Replacement review: a nanobody against a bacterial HTH arsR-type domain-containing protein

The target is an HTH arsR-type domain-containing protein from Bacteria.

Target sequence: MHLITVKLEEVFQALADRTRIRIMRLLVDTGEEICLCELVDSLQELQYKLSRHLKTLRQAGLLTTIKDGRWLYHRLVTGSPTMGPLSDLIRSVPDEDDVFSGDLARFRERICLREDGRCRVGIQTSDLATGAR

Starting nanobody, with each chain numbered sequentially as shown: EVQLVESGGGLVQAGGSLGLSCSASGLIFSEYTMGWYRQAPGKQREFVARISTADFTQYADTVKGRFTISRDNAKNTVYLQMNSLKPEDTAVYYCSSRENITNRYWGQGTLVTVSS

Modelled complex:
Amino acid sequence: MHLITVKLEEVFQALADRTRIRIMRLLVDTGEEICLCELVDSLQELQYKLSRHLKTLRQAGLLTTIKDGRWLYHRLVTGSPTMGPLSDLIRSVPDEDDVFSGDLARFRERICLREDGRCRVGIQTSDLATGAR
Amino acid sequence: EVQLVESGGGLVQAGGSLGLSCSASGLIFSEYTMGWYRQAPGKQREFVARISTADFTQYADTVKGRFTISRDNAKNTVYLQMNSLKPEDTAVYYCSSRENITNRYWGQGTLVTVSS
Repeated sequence: MHLITVKLEEVFQALADRTRIRIMRLLVDTGEEICLCELVDSLQELQYKLSRHLKTLRQAGLLTTIKDGRWLYHRLVTGSPTMGPLSDLIRSVPDEDDVFSGDLARFRERICLREDGRCRVGIQTSDLATGAR
Repeated sequence: EVQLVESGGGLVQAGGSLGLSCSASGLIFSEYTMGWYRQAPGKQREFVARISTADFTQYADTVKGRFTISRDNAKNTVYLQMNSLKPEDTAVYYCSSRENITNRYWGQGTLVTVSS
């Protein structure tokens, strides 16, 4: 069991970025464990940028990871007394210009590529990969 | 011990409806993604529907618009409402629960037979 040990101001600083809010909103709205390739296809953002954002969120104690073979899944930290209210705040953010709904719609299409509920294919939006492999 | 017990299976005519339920015990139900799979004779088990801890739903293309998954965390129960049933929906239906991507439990299944 790992409780959030970072200061609250560090949590808010980690959330002071539109892309990190989009990542959090997708996780809150879906309740899913999501791999990096799925986040790339869903948010339509470059892989290296999302990888950096995920590290920031993890270091702030907001995300944890689960490994399945070569796939790394990101999920919201559970068991923290602050995560519930924080999730409610994220859920309450207005969806101006349909950004969050767009992310969710692309995720609904992307998650269909899982086999037996597990990621098996890489990024489908080819120009958003880091270029290697 | 995690136990998933399906009920509601039976014989129904094509075009009819049937509701399945799955009672879960031995787990903190609200923390599990719940789902339904089915296996027809001579075929591999296939995904039908899934509902996350945030009530995010996913359906196989073959059942979209006809089947509805829902959950009641107070009753530790997941449901599958099946409408406009077709003979190809005939299968043993299995309840599943998933704590995380690597850990899944299965029920024993309930038979649904759709006659033409």

Every structure and effect described here is computed, the effects by comparing how a structure prediction model rates each interface, and nothing has been measured.

1. Ser52→Asp/Thr53→Asp/Arg98→Ser is predicted to render the binder far less potent at binding the target. The starting design remains the current lead. There, Ser52 in CDR2 hydrogen-bonds through its side chain to the backbone of the target's Thr30, Thr53 only grazes the target's Gly31, and Arg98 in CDR3 forms a salt bridge with the target's Glu32. The variant's modelled placement is too uncertain to read. A likely reason is charge: two acids arrive near Glu32 as the arginine that pairs with it leaves.

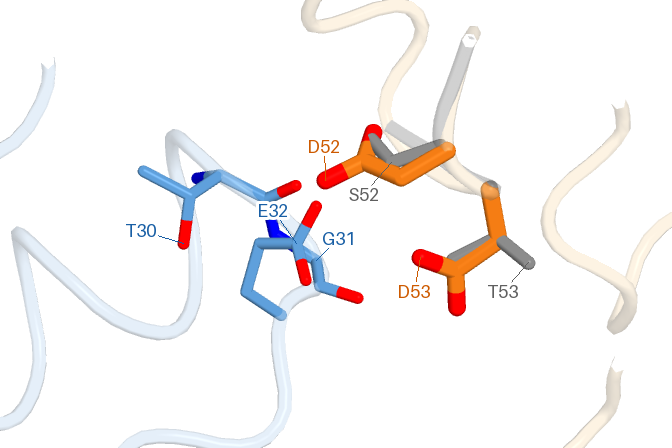
Close-up of Ser52→Asp/Thr53→Asp with target residues Thr30, Gly31 and Glu32, the old side chains in gray, the new ones in orange and the target in blue. Each close-up shows one of several predicted models, with close polar atoms joined by dashes; only those that persist from model to model count as bonds in the text.

2. Under Ala54→Arg/Asn100→Lys/Ile101→Leu, the predicted affinity of this binder moves sharply downward, and the lead is unchanged. In the lead, Ala54 in CDR2 rests against the target's Thr30. In CDR3, Asn100 lies against the target's Ile66, while Ile101 touches Tyr73 and bonds through its backbone to Glu33. None of these contacts can be traced reliably in the variant. Arginine is far larger than alanine, so crowding at Thr30 may contribute, but the three replacements are not separated here.

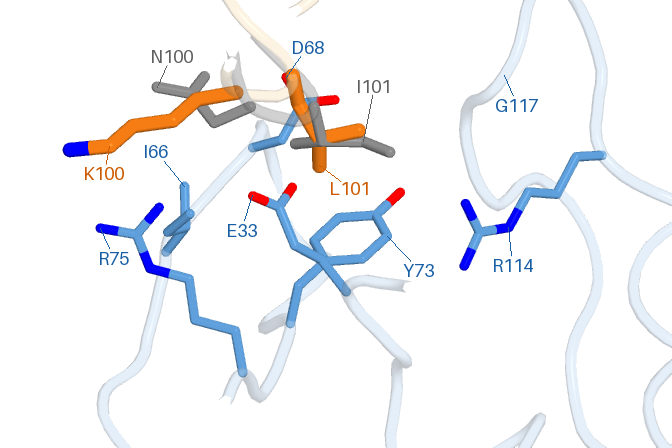
Close-up of Ile101→Leu/Asn100→Lys with target residues including Glu33, Ile66, Asp68 and Tyr73.

3. In terms of predicted binding, Phe56→Leu/Gln58→His/Thr102→Arg is a large step backward from the current lead, which stays in place. Phe56 in CDR2 has the broadest contact in the lead, touching the target's Thr30, Glu32, Leu104, Phe107 and Arg108. Gln58 meets Ile111, and Thr102 in CDR3 meets Asp68. The variant gives no dependable contacts to compare. Leucine lacks the aromatic ring of phenylalanine, which may matter beside so many residues, though the other two changes could share the blame.

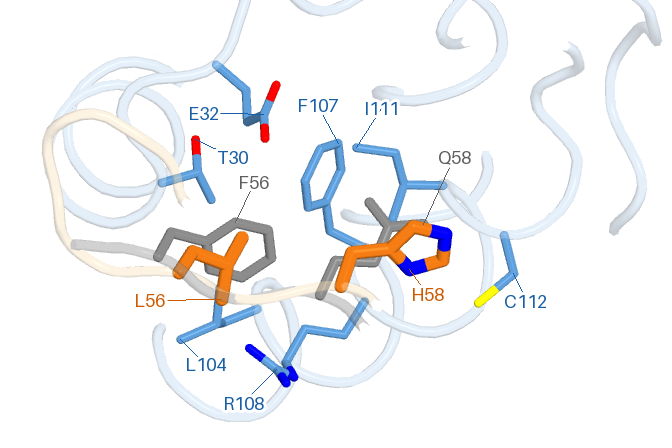
Close-up of Phe56→Leu/Gln58→His with target residues including Glu32, Leu104, Phe107, Arg108 and Ile111.

4. Ala54→Ser is predicted to render the binder less potent at binding the target, so alanine stays. This is a single replacement, and a small one: it adds one hydroxyl where Ala54 sits against the target's Thr30. The variant's pose is not modelled firmly enough to show what becomes of that contact. The added polarity may be unwelcome here, but the contacts cannot confirm it.

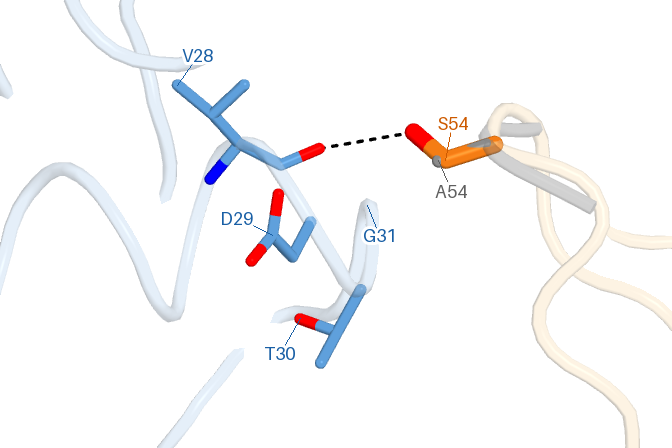
Close-up of Ala54→Ser with target residues Val28, Asp29, Thr30 and Gly31.

5. Under Phe56→Tyr, the predicted affinity of this binder moves sharply downward, and phenylalanine is kept. The ring survives and only a hydroxyl is added, yet the model loses its grip on the complex. In the lead, Phe56 touches the target's Thr30, Glu32, Leu104, Phe107 and Arg108. The polar hydroxyl probably sits poorly near greasy neighbours such as Leu104 and Phe107.

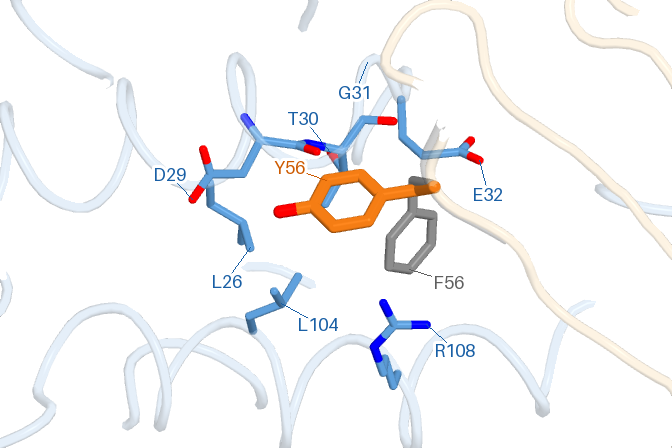
Close-up of Phe56→Tyr, laid onto the earlier design's pose, with target residues including Thr30, Glu32, Leu104 and Arg108.

6. In terms of predicted binding, Arg104→Glu is an improvement over the current lead, and it is carried forward. Arg104 in CDR3 makes a salt bridge with the target's Asp116 and a side-chain hydrogen bond to that residue's backbone. Glu104 gives both up and holds no steady contact of its own, while the binder's Arg98 gains a hydrogen bond to the backbone of the target's Gly117. The contacts explain the gain only in part; an acid may simply suit a surface that also carries Arg114 and Arg118.

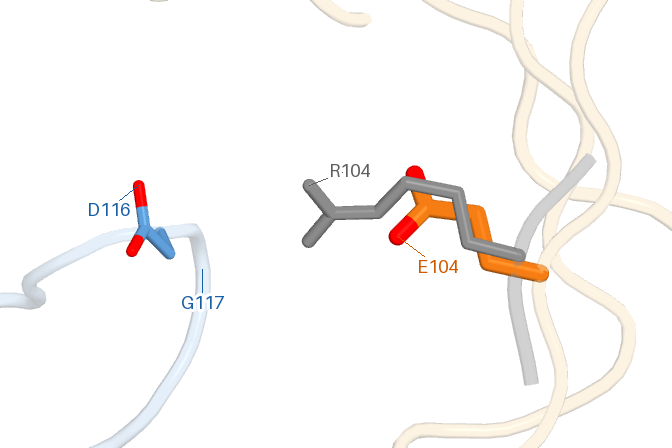
Close-up of Arg104→Glu with target residues Asp116 and Gly117.

7. Asn100→Thr is predicted to render the binder neither more nor less potent at binding the target, so the lead, now with Glu104, keeps Asn100. Both side chains lie against the target's Ile66, and with threonine the neighbouring Ile101 also touches Asp68. The two residues are similar in size and both are polar but uncharged, which fits the lack of any real difference.

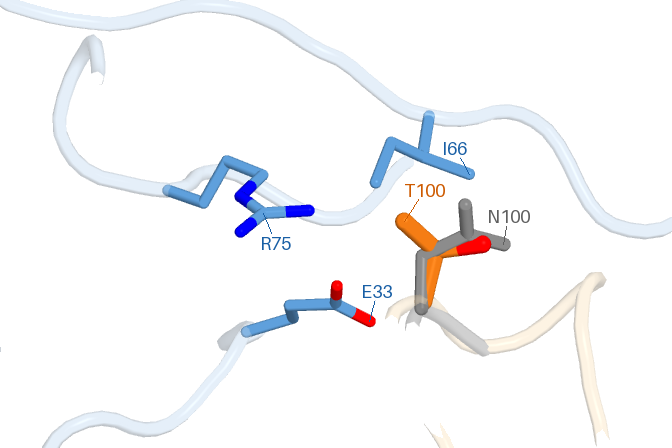
Close-up of Asn100→Thr with target residues Glu33, Ile66 and Arg75.

8. Under Phe56→Ala, the predicted affinity of this binder moves sharply downward, and the replacement is dropped. Phe56 still spans the target's Thr30, Glu32, Leu104, Phe107 and Arg108 in the lead. Alanine has no ring and is much too small to reach across that set, which probably accounts for the loss. The variant's own placement is unresolved.

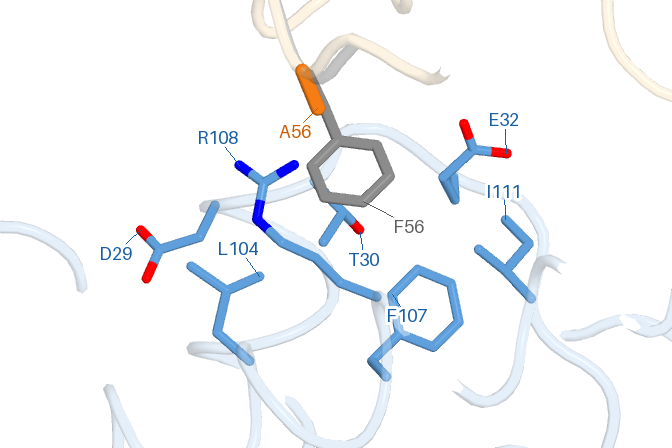
Close-up of Phe56→Ala, laid onto the earlier design's pose, with target residues including Thr30, Leu104, Phe107 and Arg108.

9. In terms of predicted binding, Ile101→Leu is a step backward from the current lead, and isoleucine stays. In the lead, Ile101 touches the target's Tyr73 and Arg118 and bonds through its backbone to Glu33 and Arg118. Leu101 keeps Tyr73 and adds Ile66 and Asp68, but both backbone bonds disappear, as does Arg98's bond to Gly117. Since the two side chains are equally greasy, the lost hydrogen bonds are the likelier cause.

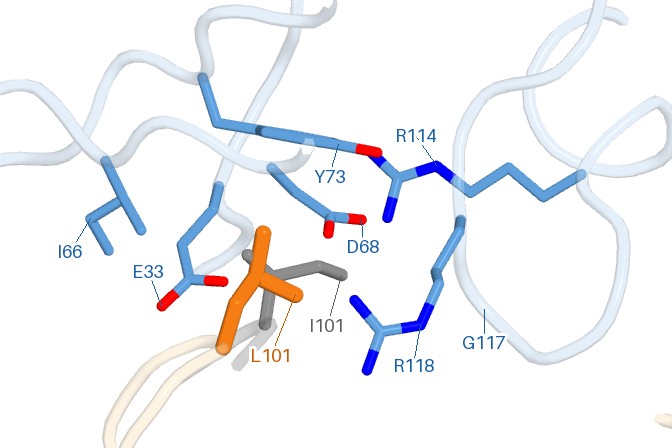
Close-up of Ile101→Leu with target residues including Glu33, Ile66, Tyr73 and Arg118.

10. Tyr32→Asn/Gln58→His/Thr102→Ile is predicted to render the binder neither more nor less potent at binding the target, and none of the three is adopted. Residue 32, in CDR1, has no steady contact before or after. His58 still meets the target's Ile111, and Ile102 settles on Ile66, where Thr102 made only fleeting contact. The binder's Arg50 gains a salt bridge with Glu32 but also comes near Arg114, so attraction and repulsion may offset each other.

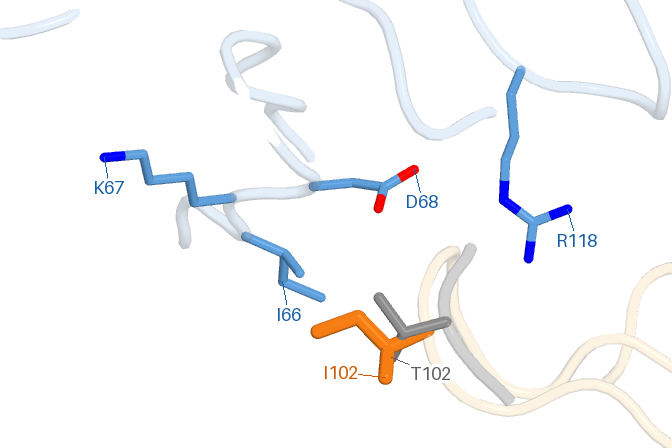
Close-up of Thr102→Ile with target residues Ile66, Lys67, Asp68 and Arg118.

11. Under Ser52→Asn, the predicted affinity of this binder moves downward, and serine stays. On paper the variant gains: Asn52 keeps the side-chain bond to the backbone of the target's Thr30 and adds bonds to Gly31 and Glu32, while Glu104 forms a salt bridge with Arg118. Against that, Phe56 loses Leu104. Asparagine is bulkier than serine, which may disturb the neighbouring fit, but the contacts do not clearly explain the result.

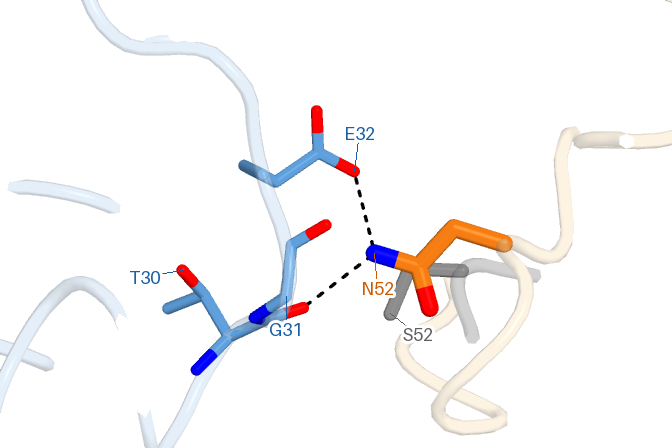
Close-up of Ser52→Asn with target residues Thr30, Gly31 and Glu32.

12. In terms of predicted binding, Arg50→Gly/Ser52→Lys/Ile101→Ser is a large step backward from the current lead, which stands. Arg50 makes only marginal contact with the target's Gly117, Ser52 bonds to the backbone of Thr30, and Ile101 lies against Tyr73 and Arg118. The variant's interface cannot be read. Serine is smaller and more polar than isoleucine and would fill that site poorly, though the trio does not show which change costs most.

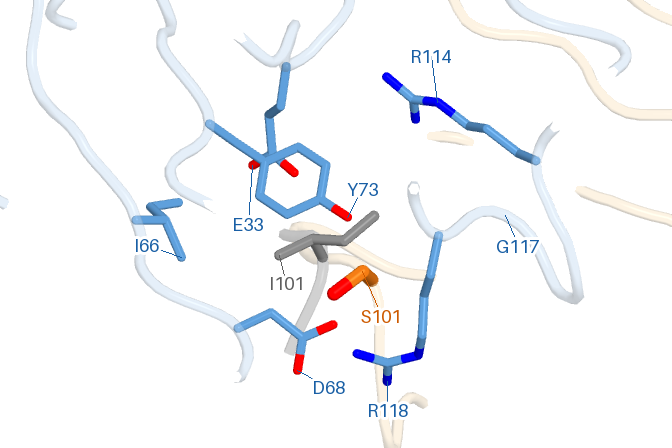
Close-up of Ile101→Ser, laid onto the earlier design's pose, with target residues including Glu33, Ile66, Tyr73 and Arg118.

13. Ala54→Leu/Arg98→Trp/Glu99→Tyr is predicted to render the binder far less potent at binding the target, and all three are set aside. Ala54 rests on the target's Thr30, Arg98 bonds to the backbone of Gly117 despite the nearby positive charge of Arg114, and Glu99 makes slight contact with Glu33 and Arg75. The model finds no trustworthy arrangement for the variant. Every replacement adds an uncharged, bulky side chain, so crowding is a plausible cause.

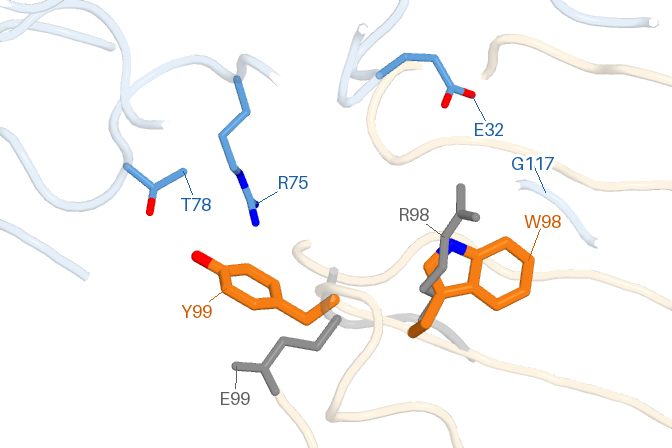
Close-up of Arg98→Trp/Glu99→Tyr, laid onto the earlier design's pose, with target residues Glu32, Arg75, Thr78 and Gly117.

14. Under Ser52→Asp, the predicted affinity of this binder moves sharply downward, and serine is retained. Here the aspartate is tested alone. Ser52's bond to the backbone of the target's Thr30 can no longer be placed with confidence. The negative charge probably suffers from the target's Glu32 close by, a penalty that neutral asparagine would not pay.

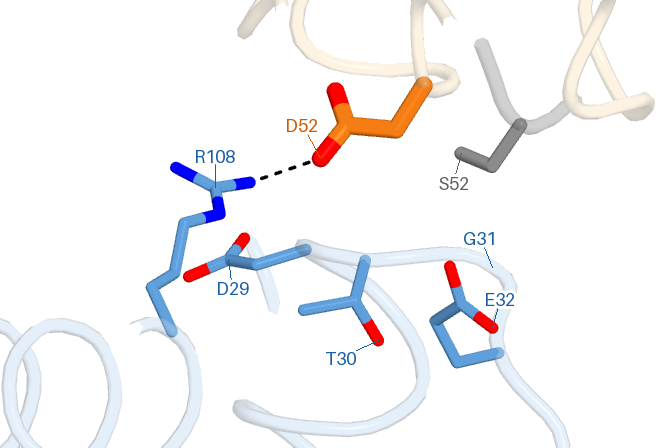
Close-up of Ser52→Asp with target residues including Thr30, Gly31, Glu32 and Arg108.

15. In terms of predicted binding, Tyr32→Asn/Asn100→Thr/Thr102→Leu is an improvement over the current lead, and all three are carried forward alongside Glu104. Residue 32 still has no steady contact, and Thr100 lies against the target's Ile66 as Asn100 did. The visible change is at 102, where threonine's passing contacts become firm ones between Leu102 and the target's Ile66 and Asp68. Leucine's larger greasy side chain suits Ile66, but the gain belongs to the trio, since Leu102 is not tested alone.

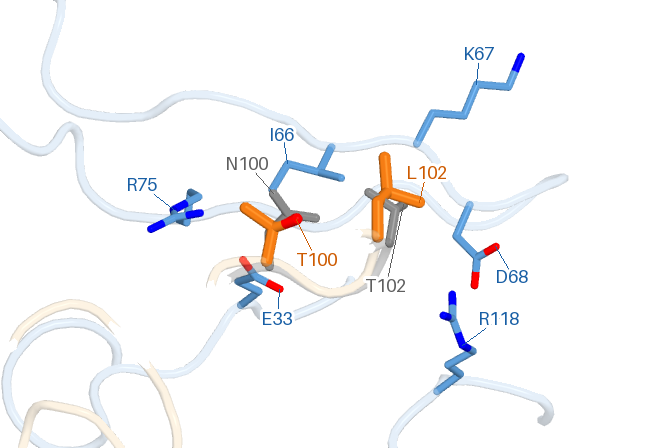
Close-up of Thr102→Leu/Asn100→Thr with target residues including Ile66, Lys67, Asp68 and Arg118.

16. Phe56→Tyr/Thr57→Asp/Thr100→Ile is predicted to render the binder far less potent at binding the target, so the lead holds. Phe56 makes its usual wide contact, Thr57 bonds through its backbone to the target's Arg108, and Thr100 lies against Ile66. The variant offers no reliable contacts. Tyrosine's extra hydroxyl may be enough to explain this, given the similar loss from that replacement alone in an earlier lead; the other two remain unjudged.

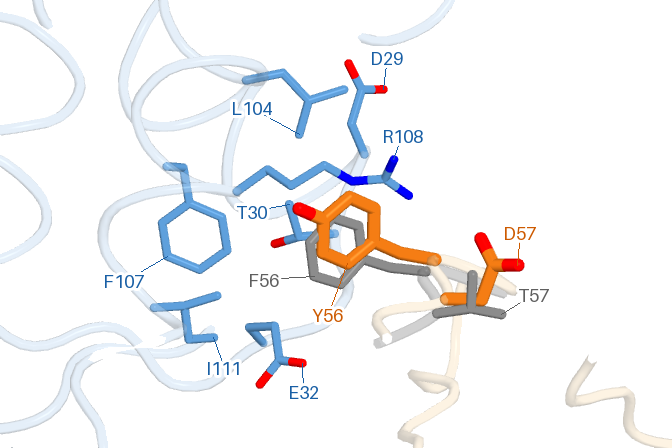
Close-up of Phe56→Tyr/Thr57→Asp with target residues including Thr30, Leu104, Phe107 and Arg108.

17. Under Ser52→His, the predicted affinity of this binder moves sharply downward, and serine stays again. His52 turns to the target's Glu32, with a hydrogen bond and close contact, but the bond to the backbone of Thr30 is gone and Phe56 no longer touches Glu32. Histidine is much larger than serine and seems to displace the aromatic ring from part of its site.

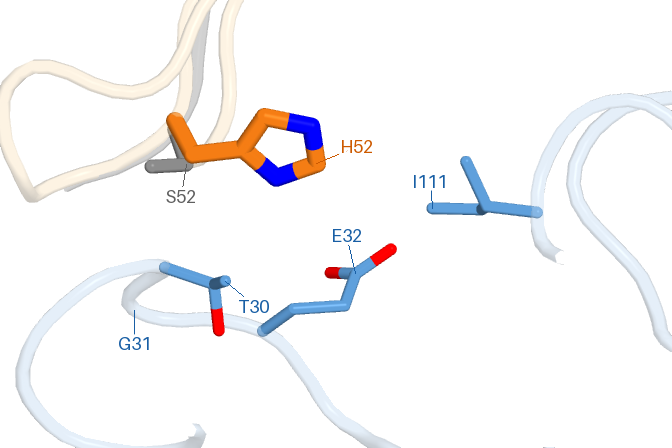
Close-up of Ser52→His with target residues Thr30, Gly31, Glu32 and Ile111.

18. In terms of predicted binding, Ala54→Lys/Phe56→Thr/Ile101→Arg is a large step backward from the current lead, which is kept. The trio changes three contact residues at once: Ala54 on the target's Thr30, Phe56 on its wide patch, and Ile101 on Tyr73 and Arg118. No dependable pose emerges. Arg101 would bring positive charge towards Arg118, a likely penalty, but the contributions cannot be separated.

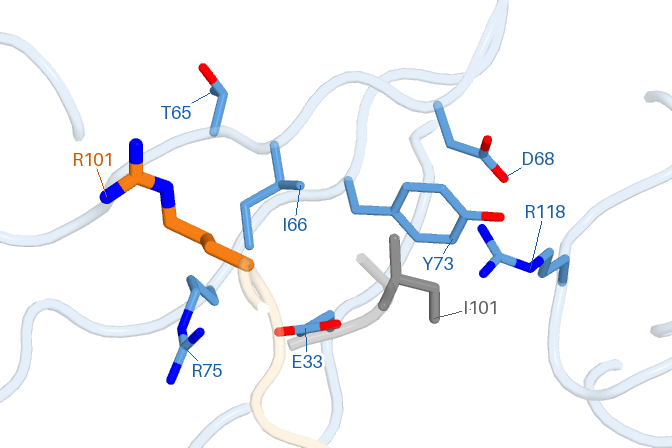
Close-up of Ile101→Arg, laid onto the earlier design's pose, with target residues including Glu33, Ile66, Tyr73 and Arg118.

The best design overall is the lead set by variant 15, which carries Tyr32→Asn/Asn100→Thr/Thr102→Leu/Arg104→Glu. It is predicted to bind far better than the starting nanobody, with moderate confidence in its modelled interface.

Final sequence: EVQLVESGGGLVQAGGSLGLSCSASGLIFSENTMGWYRQAPGKQREFVARISTADFTQYADTVKGRFTISRDNAKNTVYLQMNSLKPEDTAVYYCSSRETILNEYWGQGTLVTVSS

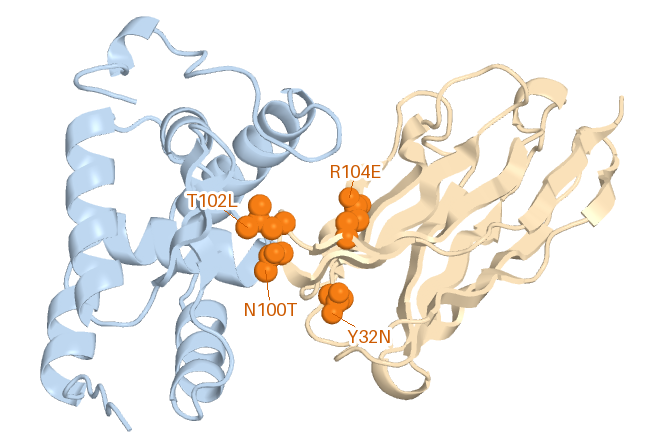
The whole final complex, target in pale blue and binder in pale orange, with the side chains that differ from the start shown as orange spheres.

What this target wants from a binder, as far as the predictions go, is a compact CDR2 and a greasy CDR3 tip. Position 56 favors phenylalanine against the target's Thr30, Glu32, Leu104, Phe107 and Arg108; tyrosine and alanine each fail alone, and leucine and threonine appear only in failing groups. Position 54 favors alanine: serine alone is worse, and the larger arginine, leucine and lysine fail in company. Position 52 favors serine, small and able to bond to Thr30's backbone. Avoid aspartate and histidine there; asparagine also loses ground, even with added hydrogen bonds.

In CDR3, position 101 favors isoleucine, with its backbone bonds to Glu33 and Arg118; leucine alone is worse. Position 100 accepts asparagine or threonine beside Ile66. Leucine at 102 looks promising against Ile66 and Asp68, though its benefit is not isolated. At 104, glutamate is favored over arginine, even without a steady contact. Arg98 is best left alone, since both variants that replace it fail, but always with other changes. More broadly, the predictions favor keeping the CDR2 contacts intact and judging a new hydrogen bond by what its neighbours lose.